A proline in a loop, with a glycine, a lysine and another proline close by, is the landmark of this site on a zinc-binding protein from the Terrabacteria group. Beside the loop run a short strand and helices rich in glutamate. The binder is a nanobody, and I number both chains sequentially, without an antibody scheme. Every structure and effect here comes from a prediction model, and no binding has been measured.

The target, possibly one domain of the protein: MDDRKVYVIPCSGIGKATASVGREATYRVVEDERPGCADTICLGLLTLGDEEAEAKLQEADVITIDGCAKDCARKNVEASGKPPTISHRVHDYLKEHRDLKPETVLDIGEGGRKLADVIAADIAEEIDELRNECGDPCAGEDE

The starting nanobody: EVQLVESGGGVVQPGGSLRLSCVASRIIVSLHNMAWYRQTPGNQRDWLATILDSGTLFYADSVKGRFTVSRDNAKNTVYLQMNSLRPEDTALYYCRDDYHLYWGQGTLVTVSS

Structure prediction before any mutation:
């Protein structure tokens, strides 16, 4: 209850640079912004119905990031029986940051990296809010 | 800023029923996943039920078969119909959308004889 991680799950898309932005934002949150409080799970495990992965999600808050309107990450989490706590689409961020366009799927460029930073900052704040709601802030919140 | 206002709580005997309402402003409830949670003192909020933008319904095992989530798009309102209430359903009940992390004051449900 007290040290439970918030799971951030990006879509696995390899055909769109916006999916790559979502994965970059996920790594930024898990490795840099909220290490020890946030983690991720391979979306393919949810598609396979992996029991350990599904059990982790049943007791945790989950944030999804989708790179296209097909909402694969959101829908795979829904299929596990508990919809995500919060769902993001990278395109919603592009609408608000038209100058931060990602370049390619392999190298999202300066615009893509800045867009990932914006998304990661929002998600980090969401994680703080979710943990603070129960009086159990993230370990190392000063980081 | 989005505001969600819960109402309909009260005191009810075991086996009774209540319908909770969540009136939304500055979001359209039919375009979001809308969820109900509850909280007892000293515990984390427990997820209970969600209605997806598509209308698909999900329920926690603890309430499946007893609680029904629904919405009225014309009133921009989400409902939680609670039947066969038990003393362990006593809690403060909250609604939330999938887009914002704001909690209102909630509505208190007390189930006691």
């Amino acid at each position: 209850m007290d040290d439970r991680k918030v799971y951030v799950i990006p879509c696995s898309g390899i055909g769109k640079a916006t999916a790559s932005v979502g994965r970059e934002a996920t790594y930024r949150v898990v490795e840099d912004e909220r290490p020890g409080c946030a983690d991720t799970i391979c979306l393919g495990l949810l598609t396979l119905g992996d029991e350990e992965a599904e059990a982790k999600l049943q007791e945790a808050d989950v944030i999804t990031i989708d790179g296209c309107a097909k909402d694969c990450a959101r829908k795979n989490v829904e299929a596990s029986g508990k919809p995500p706590t919060i769902s993001h689409r990278v395109h919603d961020y592009l609408k608000e940051h038209r100058d931060l366009k990602p370049e390619t799927v392999l190298d999202i460029g300066e615009g893509g990296r800045k867009l990932a930073d914006v998304i990661a900052a929002d998600i980090a704040e969401e994680i703080d809010e979710l943990r603070n709601e129960c009086g159990d802030p993230c370990a190392g919140e000063d980081e | 800023e989005v505001q969600l206002v819960e109402s309909g709580g009260g005191v009810v005997q075991p086996g009774g029923s209540l319908r909770l309402s969540c009136v939304a402003s500055r979001i359209i409830v039919s375009l979001h996943n809308m969820a109900w949670y509850r909280q007892t003192p000293g515990n984390q909020r427990d997820w209970l039920a969600t209605i997806l933008d598509s209308g698909t319904l999900f329920y926690a095992d603890s309430v499946k078969g007893r609680f029904t989530v629904s919405r009225d798009n014309a009133k921009n309102t989400v409902y939680l119909q609670m039947n066969s209430l038990r003393p362990e359903d006593t809690a403060l009940y909250y609604c939330r959308d999938d887009y914002h992390l704001y909690w209102g004051q909630g509505t208190l449900v007390t189930v006691s004889s």

In the starting complex, the binder's Trp47, Thr50, Leu52 and Phe58 gather around that proline, the target's Pro83. CDR3 pairs backbone to backbone with the target's Ser87, while the framework residues Arg45 and Trp103 engage the target's Glu133. Each design mutates the best nanobody so far, the template, and is compared with it.

The first design changes Leu31 to Glu and Leu52 to Ile. Leu31, in CDR1, has no steady contact, while Leu52, in CDR2, rests on the target's Glu78 and Pro83. The pair is predicted to bind more tightly and becomes the template. Glu31 stays clear of the target and Ile52 keeps the same partners, so the contacts neither explain the gain nor assign it to one mutation.

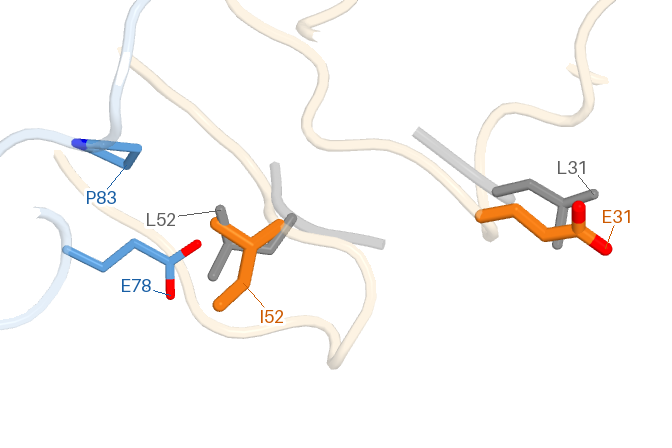
Leu52 to Ile and Leu31 to Glu, with old side chains in gray, new ones in orange, and the target's Glu78 and Pro83 in blue. In every panel, a dashed line is a polar contact in that particular model; the discussion ignores those that don't recur across predictions.

Next comes Phe58 to Tyr, at a CDR2 ring lying against the target's Glu78, Gly81 and Pro83. The modelled interaction is essentially unchanged, and the template stays. Tyrosine covers the same residues, suggesting that the ring does the work, although the binder's Arg96 loses a hydrogen bond to the backbone of the target's Thr85.

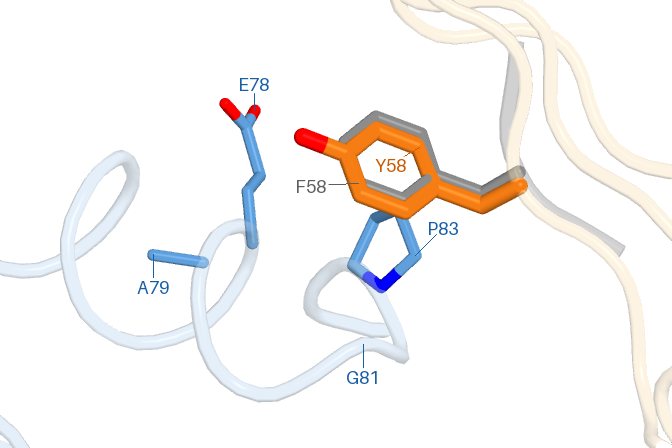
Phe58 to Tyr beside the target's Glu78, Ala79, Gly81 and Pro83.

Thr50 to Ile is paired with Tyr99 to Phe. Thr50, in CDR2, sits on the target's Pro83, and Tyr99, in CDR3, only grazes the target's Ile86, Ser87 and Asp92. By the model, this design is far less likely to bind. It has no reliable placement on the target. Both mutations remove a hydroxyl and isoleucine adds bulk, but their effects cannot be separated.

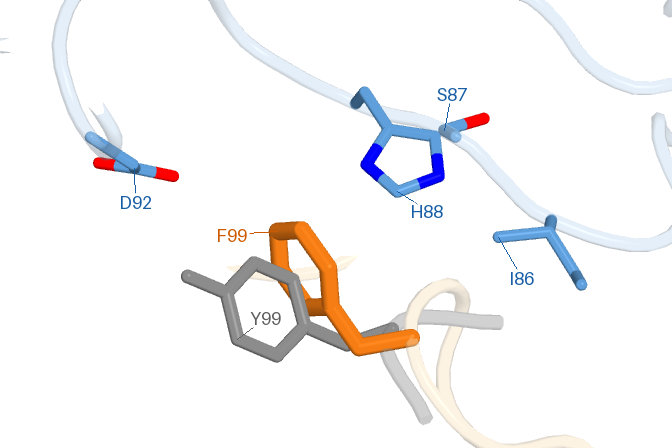
Tyr99 to Phe near the target's Ile86, Ser87, His88 and Asp92.

His100 to Tyr alters a CDR3 residue with no lasting contact. It is expected neither to help nor to hurt, and is not kept. The tyrosine brushes the target's Glu129 and the nanobody shifts. Its framework gains contacts with the target's Asp2 and Arg4, including a salt bridge, while its hold on the target's Glu78 and Thr85 is lost. These changes may roughly cancel.

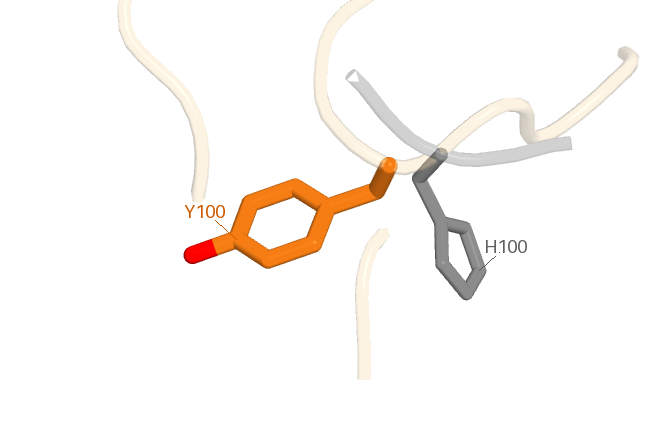
His100 to Tyr, with the old binder laid onto the new pose and no target residue near enough to draw.

The following design combines Asn33 to Ser with Leu101 to Asp. Asn33, in CDR1, hydrogen-bonds to the target's Glu78, and Leu101, in CDR3, nestles against the target's Ile86, Glu126, Glu129 and Leu130. The mutations are predicted to destabilize the complex severely. No convincing pose remains. A carboxylate is probably unwelcome in a greasy patch rimmed by glutamates, though serine may also be too short to reach its partner.

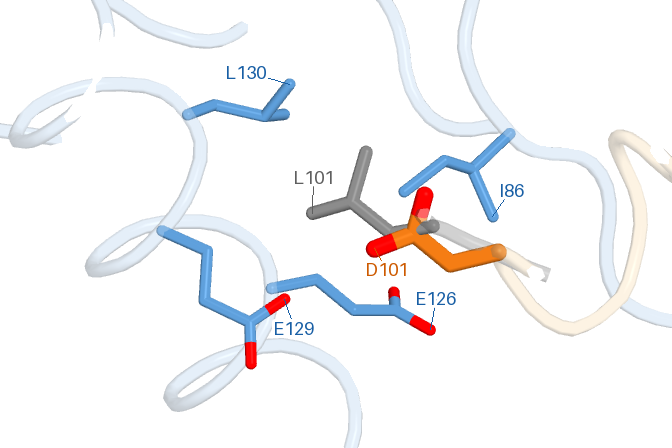
Leu101 to Asp among the target's Ile86, Glu126, Glu129 and Leu130.

Ile52 to Leu, at the contact with the target's Glu78 and Pro83, comes with His100 to Tyr, where there is no steady contact. The modelled interaction gets much weaker. The model cannot settle on a pose, which is puzzling, because the starting nanobody docks with Leu52 and Tyr100 alone is neutral. The earlier contacts offer no explanation.

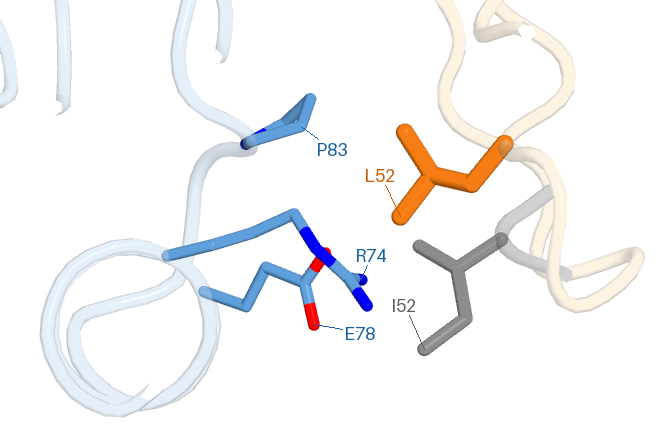
Ile52 to Leu next to the target's Arg74, Glu78 and Pro83.

Asn33 to Phe replaces the amide that bonds to the target's Glu78. This design is predicted to bind more weakly. The ring lies against the target's Arg74, Pro83 and Pro84, and the binder's Arg96 trades its bond to the target's Thr85 for a salt bridge with Asp61. However, the binder's Ile52 leaves the target's Glu78, and its Arg45 loses the salt bridge to Glu133. The new packing apparently cannot repay the lost interactions.

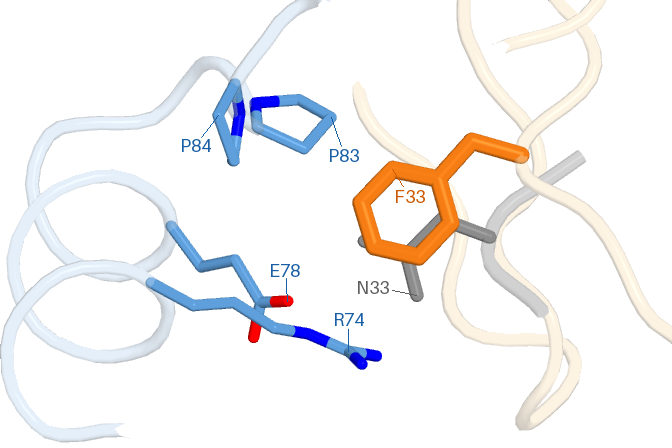
Asn33 to Phe with the target's Arg74, Glu78, Pro83 and Pro84.

Asp98 to Trp and Leu101 to Lys both fall in CDR3, one at the backbone pairing with the target's Ser87 and the other at the patch around the target's Ile86 and Leu130. Together they are expected to hurt badly. The nanobody has no dependable pose. Tryptophan could crowd the strand, or lysine could bring charge into a nonpolar contact despite the nearby glutamates.

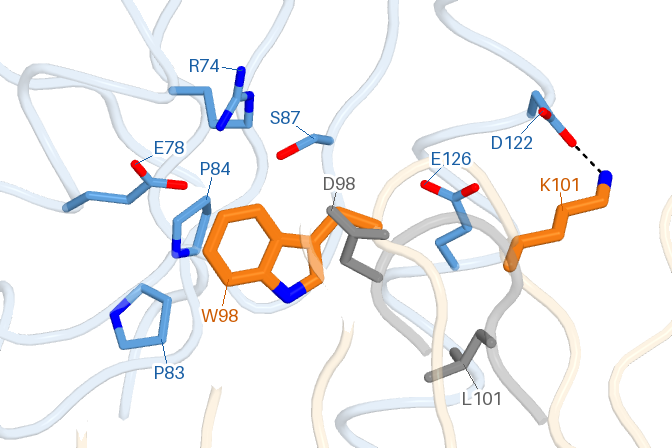
Leu101 to Lys and Asp98 to Trp, with target residues including Glu78, Pro83, Ser87 and Glu126.

Thr50 to Asp, on its own, changes a side chain resting on the target's Pro83. The model finds binding much less likely. Again no pose is trustworthy. A proline ring offers a carboxylate no hydrogen bond, and considering the Ile50 design too, I suspect a snug spot suited to a small, neutral residue.

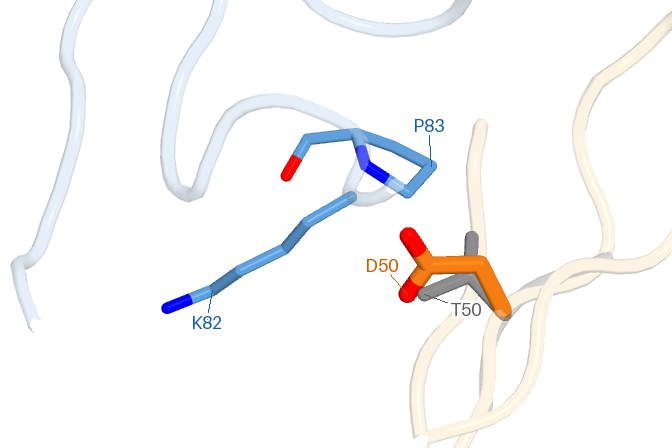
Thr50 to Asp, laid onto the earlier pose, by the target's Lys82 and Pro83.

Phe58 to Thr puts a small side chain where the ring covers the target's Glu78, Gly81 and Pro83. Predicted binding is far weaker, and the model finds no firm placement. Glycine leaves the backbone exposed and proline presents a nonpolar face, so this surface probably needs a broad, flat partner, which tyrosine supplies and threonine cannot.

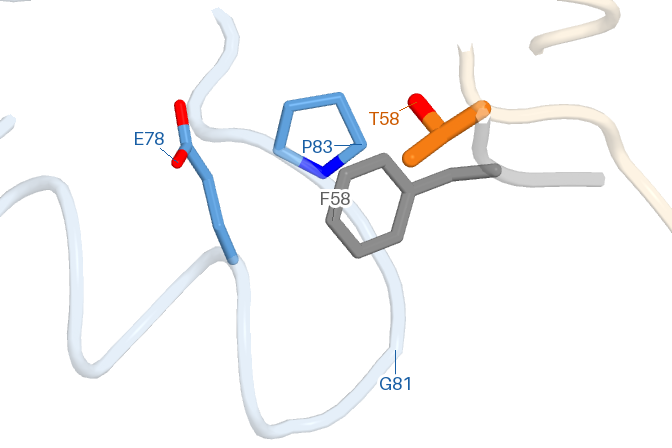
Phe58 to Thr opposite the target's Glu78, Gly81 and Pro83.

Asn33 to Asp and Phe58 to Ile change the hydrogen bond to the target's Glu78 and the ring over its Gly81 and Pro83. The complex is predicted to be strongly destabilized. With no credible pose to inspect, I see two plausible causes: aspartate would face a like charge, and isoleucine, though hydrophobic, lacks a flat face.

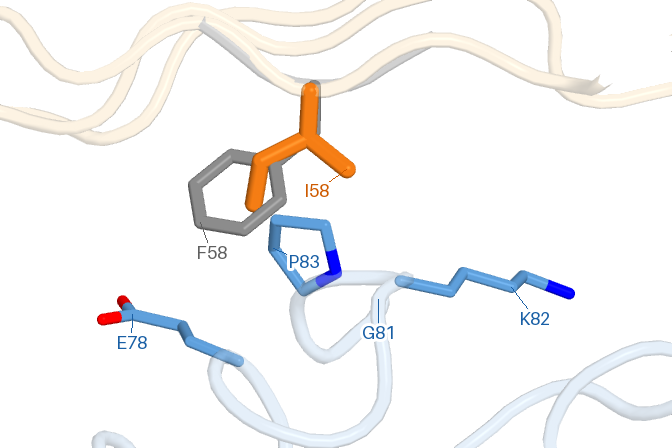
Phe58 to Ile, laid onto the earlier pose, with the target's Glu78, Gly81, Lys82 and Pro83.

Tyr99 to Lys replaces the ring that skims the target's Ile86, Ser87 and Asp92. The modelled interaction gets stronger, and this design becomes the template. Lys99 hydrogen-bonds to the backbone of the target's Ser87, while the binder's Arg96 gives up its bond to Thr85 on the target. A flexible donor seems to suit the strand edge better than a loosely held ring, and positive charge may complement this acidic surface.

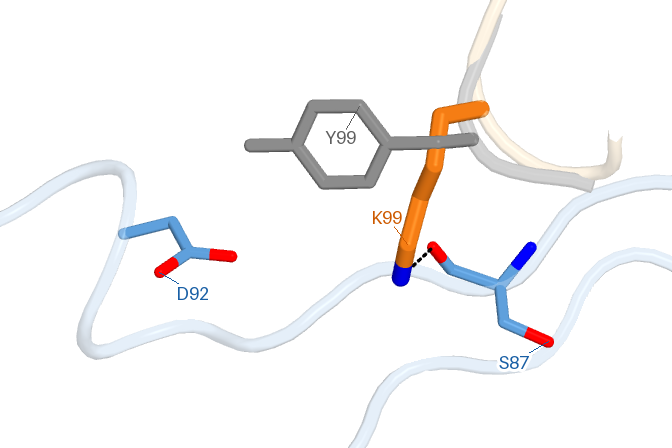
Tyr99 to Lys near the target's Ser87 and Asp92.

Asp98 to Glu lengthens the residue whose backbone pairs with the target's Ser87. The mutation is expected to hurt. Glu98 leans on the target's Thr85 instead, the binder's Lys99 loses its bond to the strand, and its Asn33 and Ile52 leave the target's Glu78. A new salt bridge from the binder's Arg96 to the target's Asp61 does not make up for this. The extra length probably disturbs how CDR3 sits.

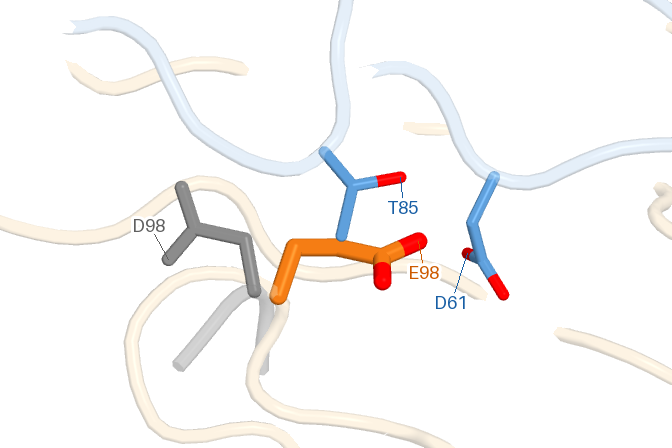
Asp98 to Glu, with the old binder laid onto the new pose, beside the target's Asp61 and Thr85.

Asp98 to Asn then comes with Leu101 to Ile. In this template, Asp98 pairs with the target's Ser87, and Leu101 touches the target's Ile86, Glu126 and Glu129. The design is predicted to bind more tightly, and both mutations are carried forward. Asn98 preserves the backbone pairing, and Ile101 also reaches the target's Leu130. A better hydrophobic fit or one less negative charge could be responsible.

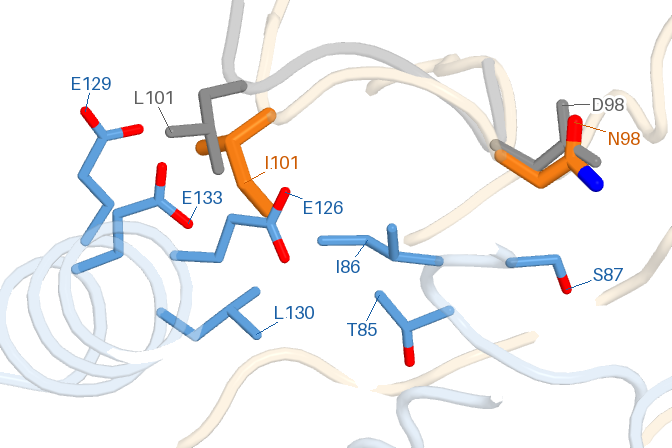
Leu101 to Ile and Asp98 to Asn, with target residues including Ile86, Ser87, Glu126, Glu129 and Leu130.

Ile52 to Val trims the side chain on the target's Glu78 and Pro83, while Asn98 to Asp restores the charge at the pairing with the target's Ser87. The predicted stability hardly moves, so the template stands. The pairing survives, but Val52 no longer reaches the proline and the binder's Gln44 leaves the target's Arg4. Those contacts look dispensable here.

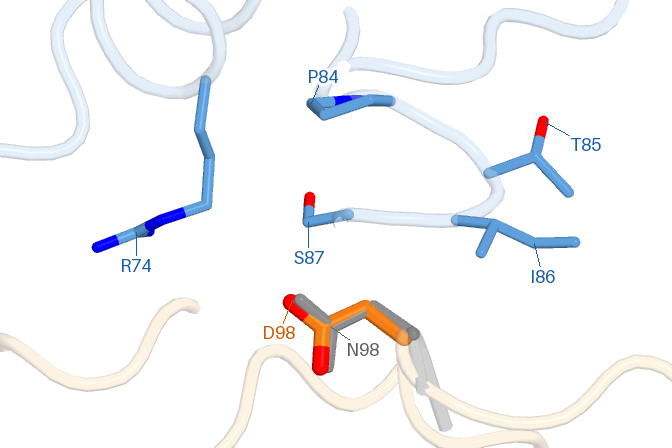
Asn98 to Asp alongside the target's Arg74 and Pro84 through Ser87.

Asn98 to Asp is also made alone, again opposite the target's Ser87. By the model, it is about as likely to bind as the template, which stays. The bond uses the main chain and persists with either residue. This points to Ile101 as the main source of the earlier paired gain.

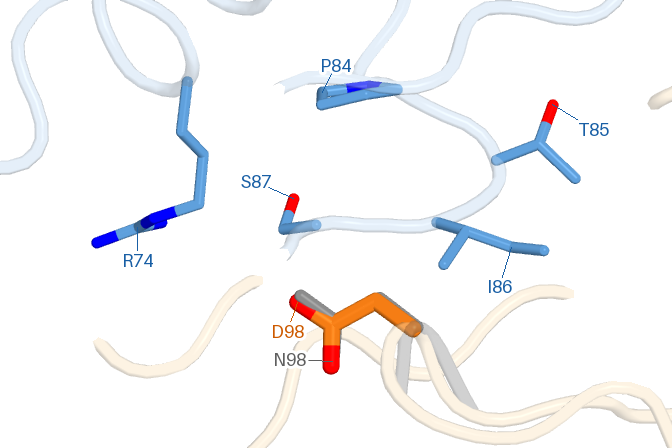
The single Asn98 to Asp mutation, with the target's Arg74 and Pro84 through Ser87.

Phe58 to Tyr, over the target's Glu78, Gly81 and Pro83, now joins Asn98 to Asp, facing the target's Ser87. Predicted binding is much the same, and neither is adopted. Both positions keep their contacts, as one might expect when shape is conserved.

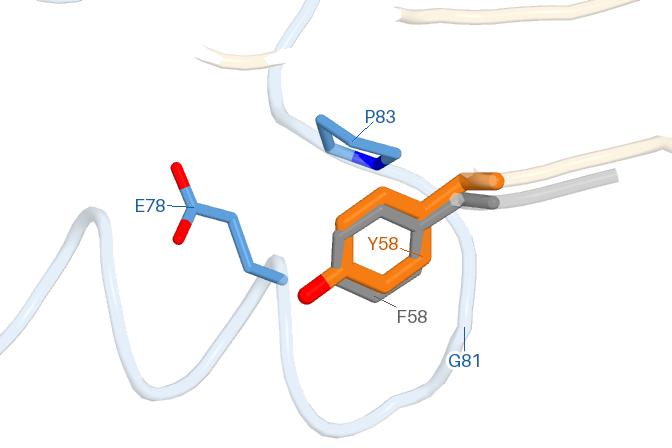
Phe58 to Tyr against the target's Glu78, Gly81 and Pro83.

His32 to Ser, at a CDR1 position without steady contact, accompanies Phe58 to Tyr on the same target loop. The modelled interaction gets neither stronger nor weaker, leaving the template in place. Ser32 also stays off the target, and Tyr58 again covers the target's Glu78, Gly81 and Pro83, so the interface has little reason to change.

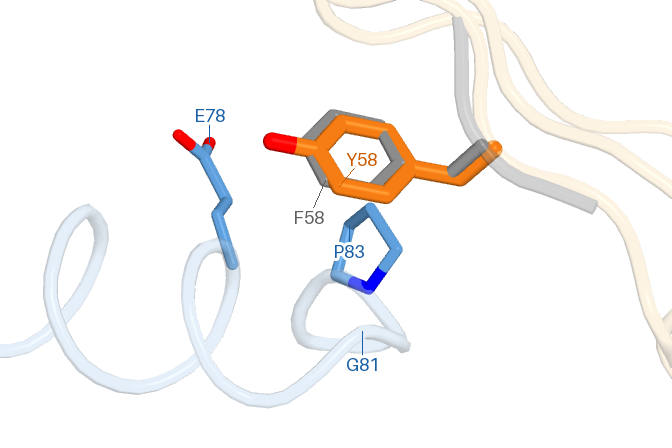
Phe58 to Tyr in the Ser32 design, with the target's Glu78, Gly81 and Pro83.

The best design overall carries Leu31 to Glu, Leu52 to Ile, Asp98 to Asn, Tyr99 to Lys and Leu101 to Ile: EVQLVESGGGVVQPGGSLRLSCVASRIIVSEHNMAWYRQTPGNQRDWLATIIDSGTLFYADSVKGRFTVSRDNAKNTVYLQMNSLRPEDTALYYCRDNKHIYWGQGTLVTVSS

It is predicted to bind far more tightly than the starting nanobody, though confidence in its interface is only moderate. In this model, the binder's Asn33 and Asp53 engage the target's Arg74, and its Arg45 forms salt bridges with the target's Asp61 and Glu133. The Lys99 hydrogen bond is no longer evident, so that explanation remains tentative.

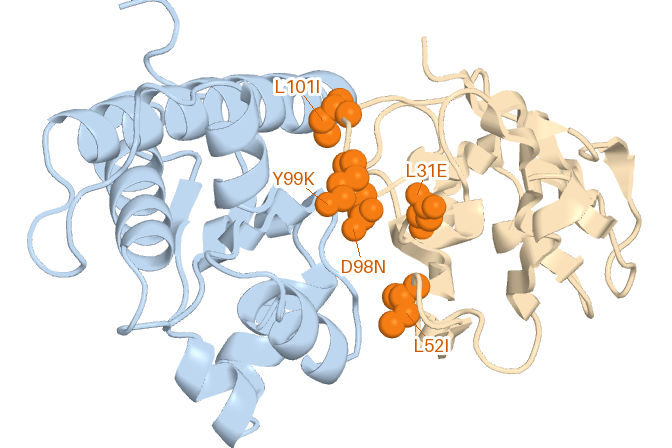
The final complex, with the target in pale blue, the binder in pale orange and the mutated side chains as orange spheres.

For this target, the predictions favor covering Gly81 and Pro83 with an aromatic ring at binder position 58, supported by threonine at 50 and a branched aliphatic residue at 52. They favor asparagine at 33 for the target's Glu78, a short Asn or Asp at 98 for pairing with its Ser87, and lysine at 99. Isoleucine at 101 suits the patch formed by the target's Ile86 and Leu130, while the framework's Arg45 and Trp103, never varied, hold the target's Glu133. The predictions argue against losing the ring at 58, placing an acid at 50, putting a bulky ring at 33 or lengthening 98. Charge at 101 also looks best avoided, although it appears only alongside other mutations.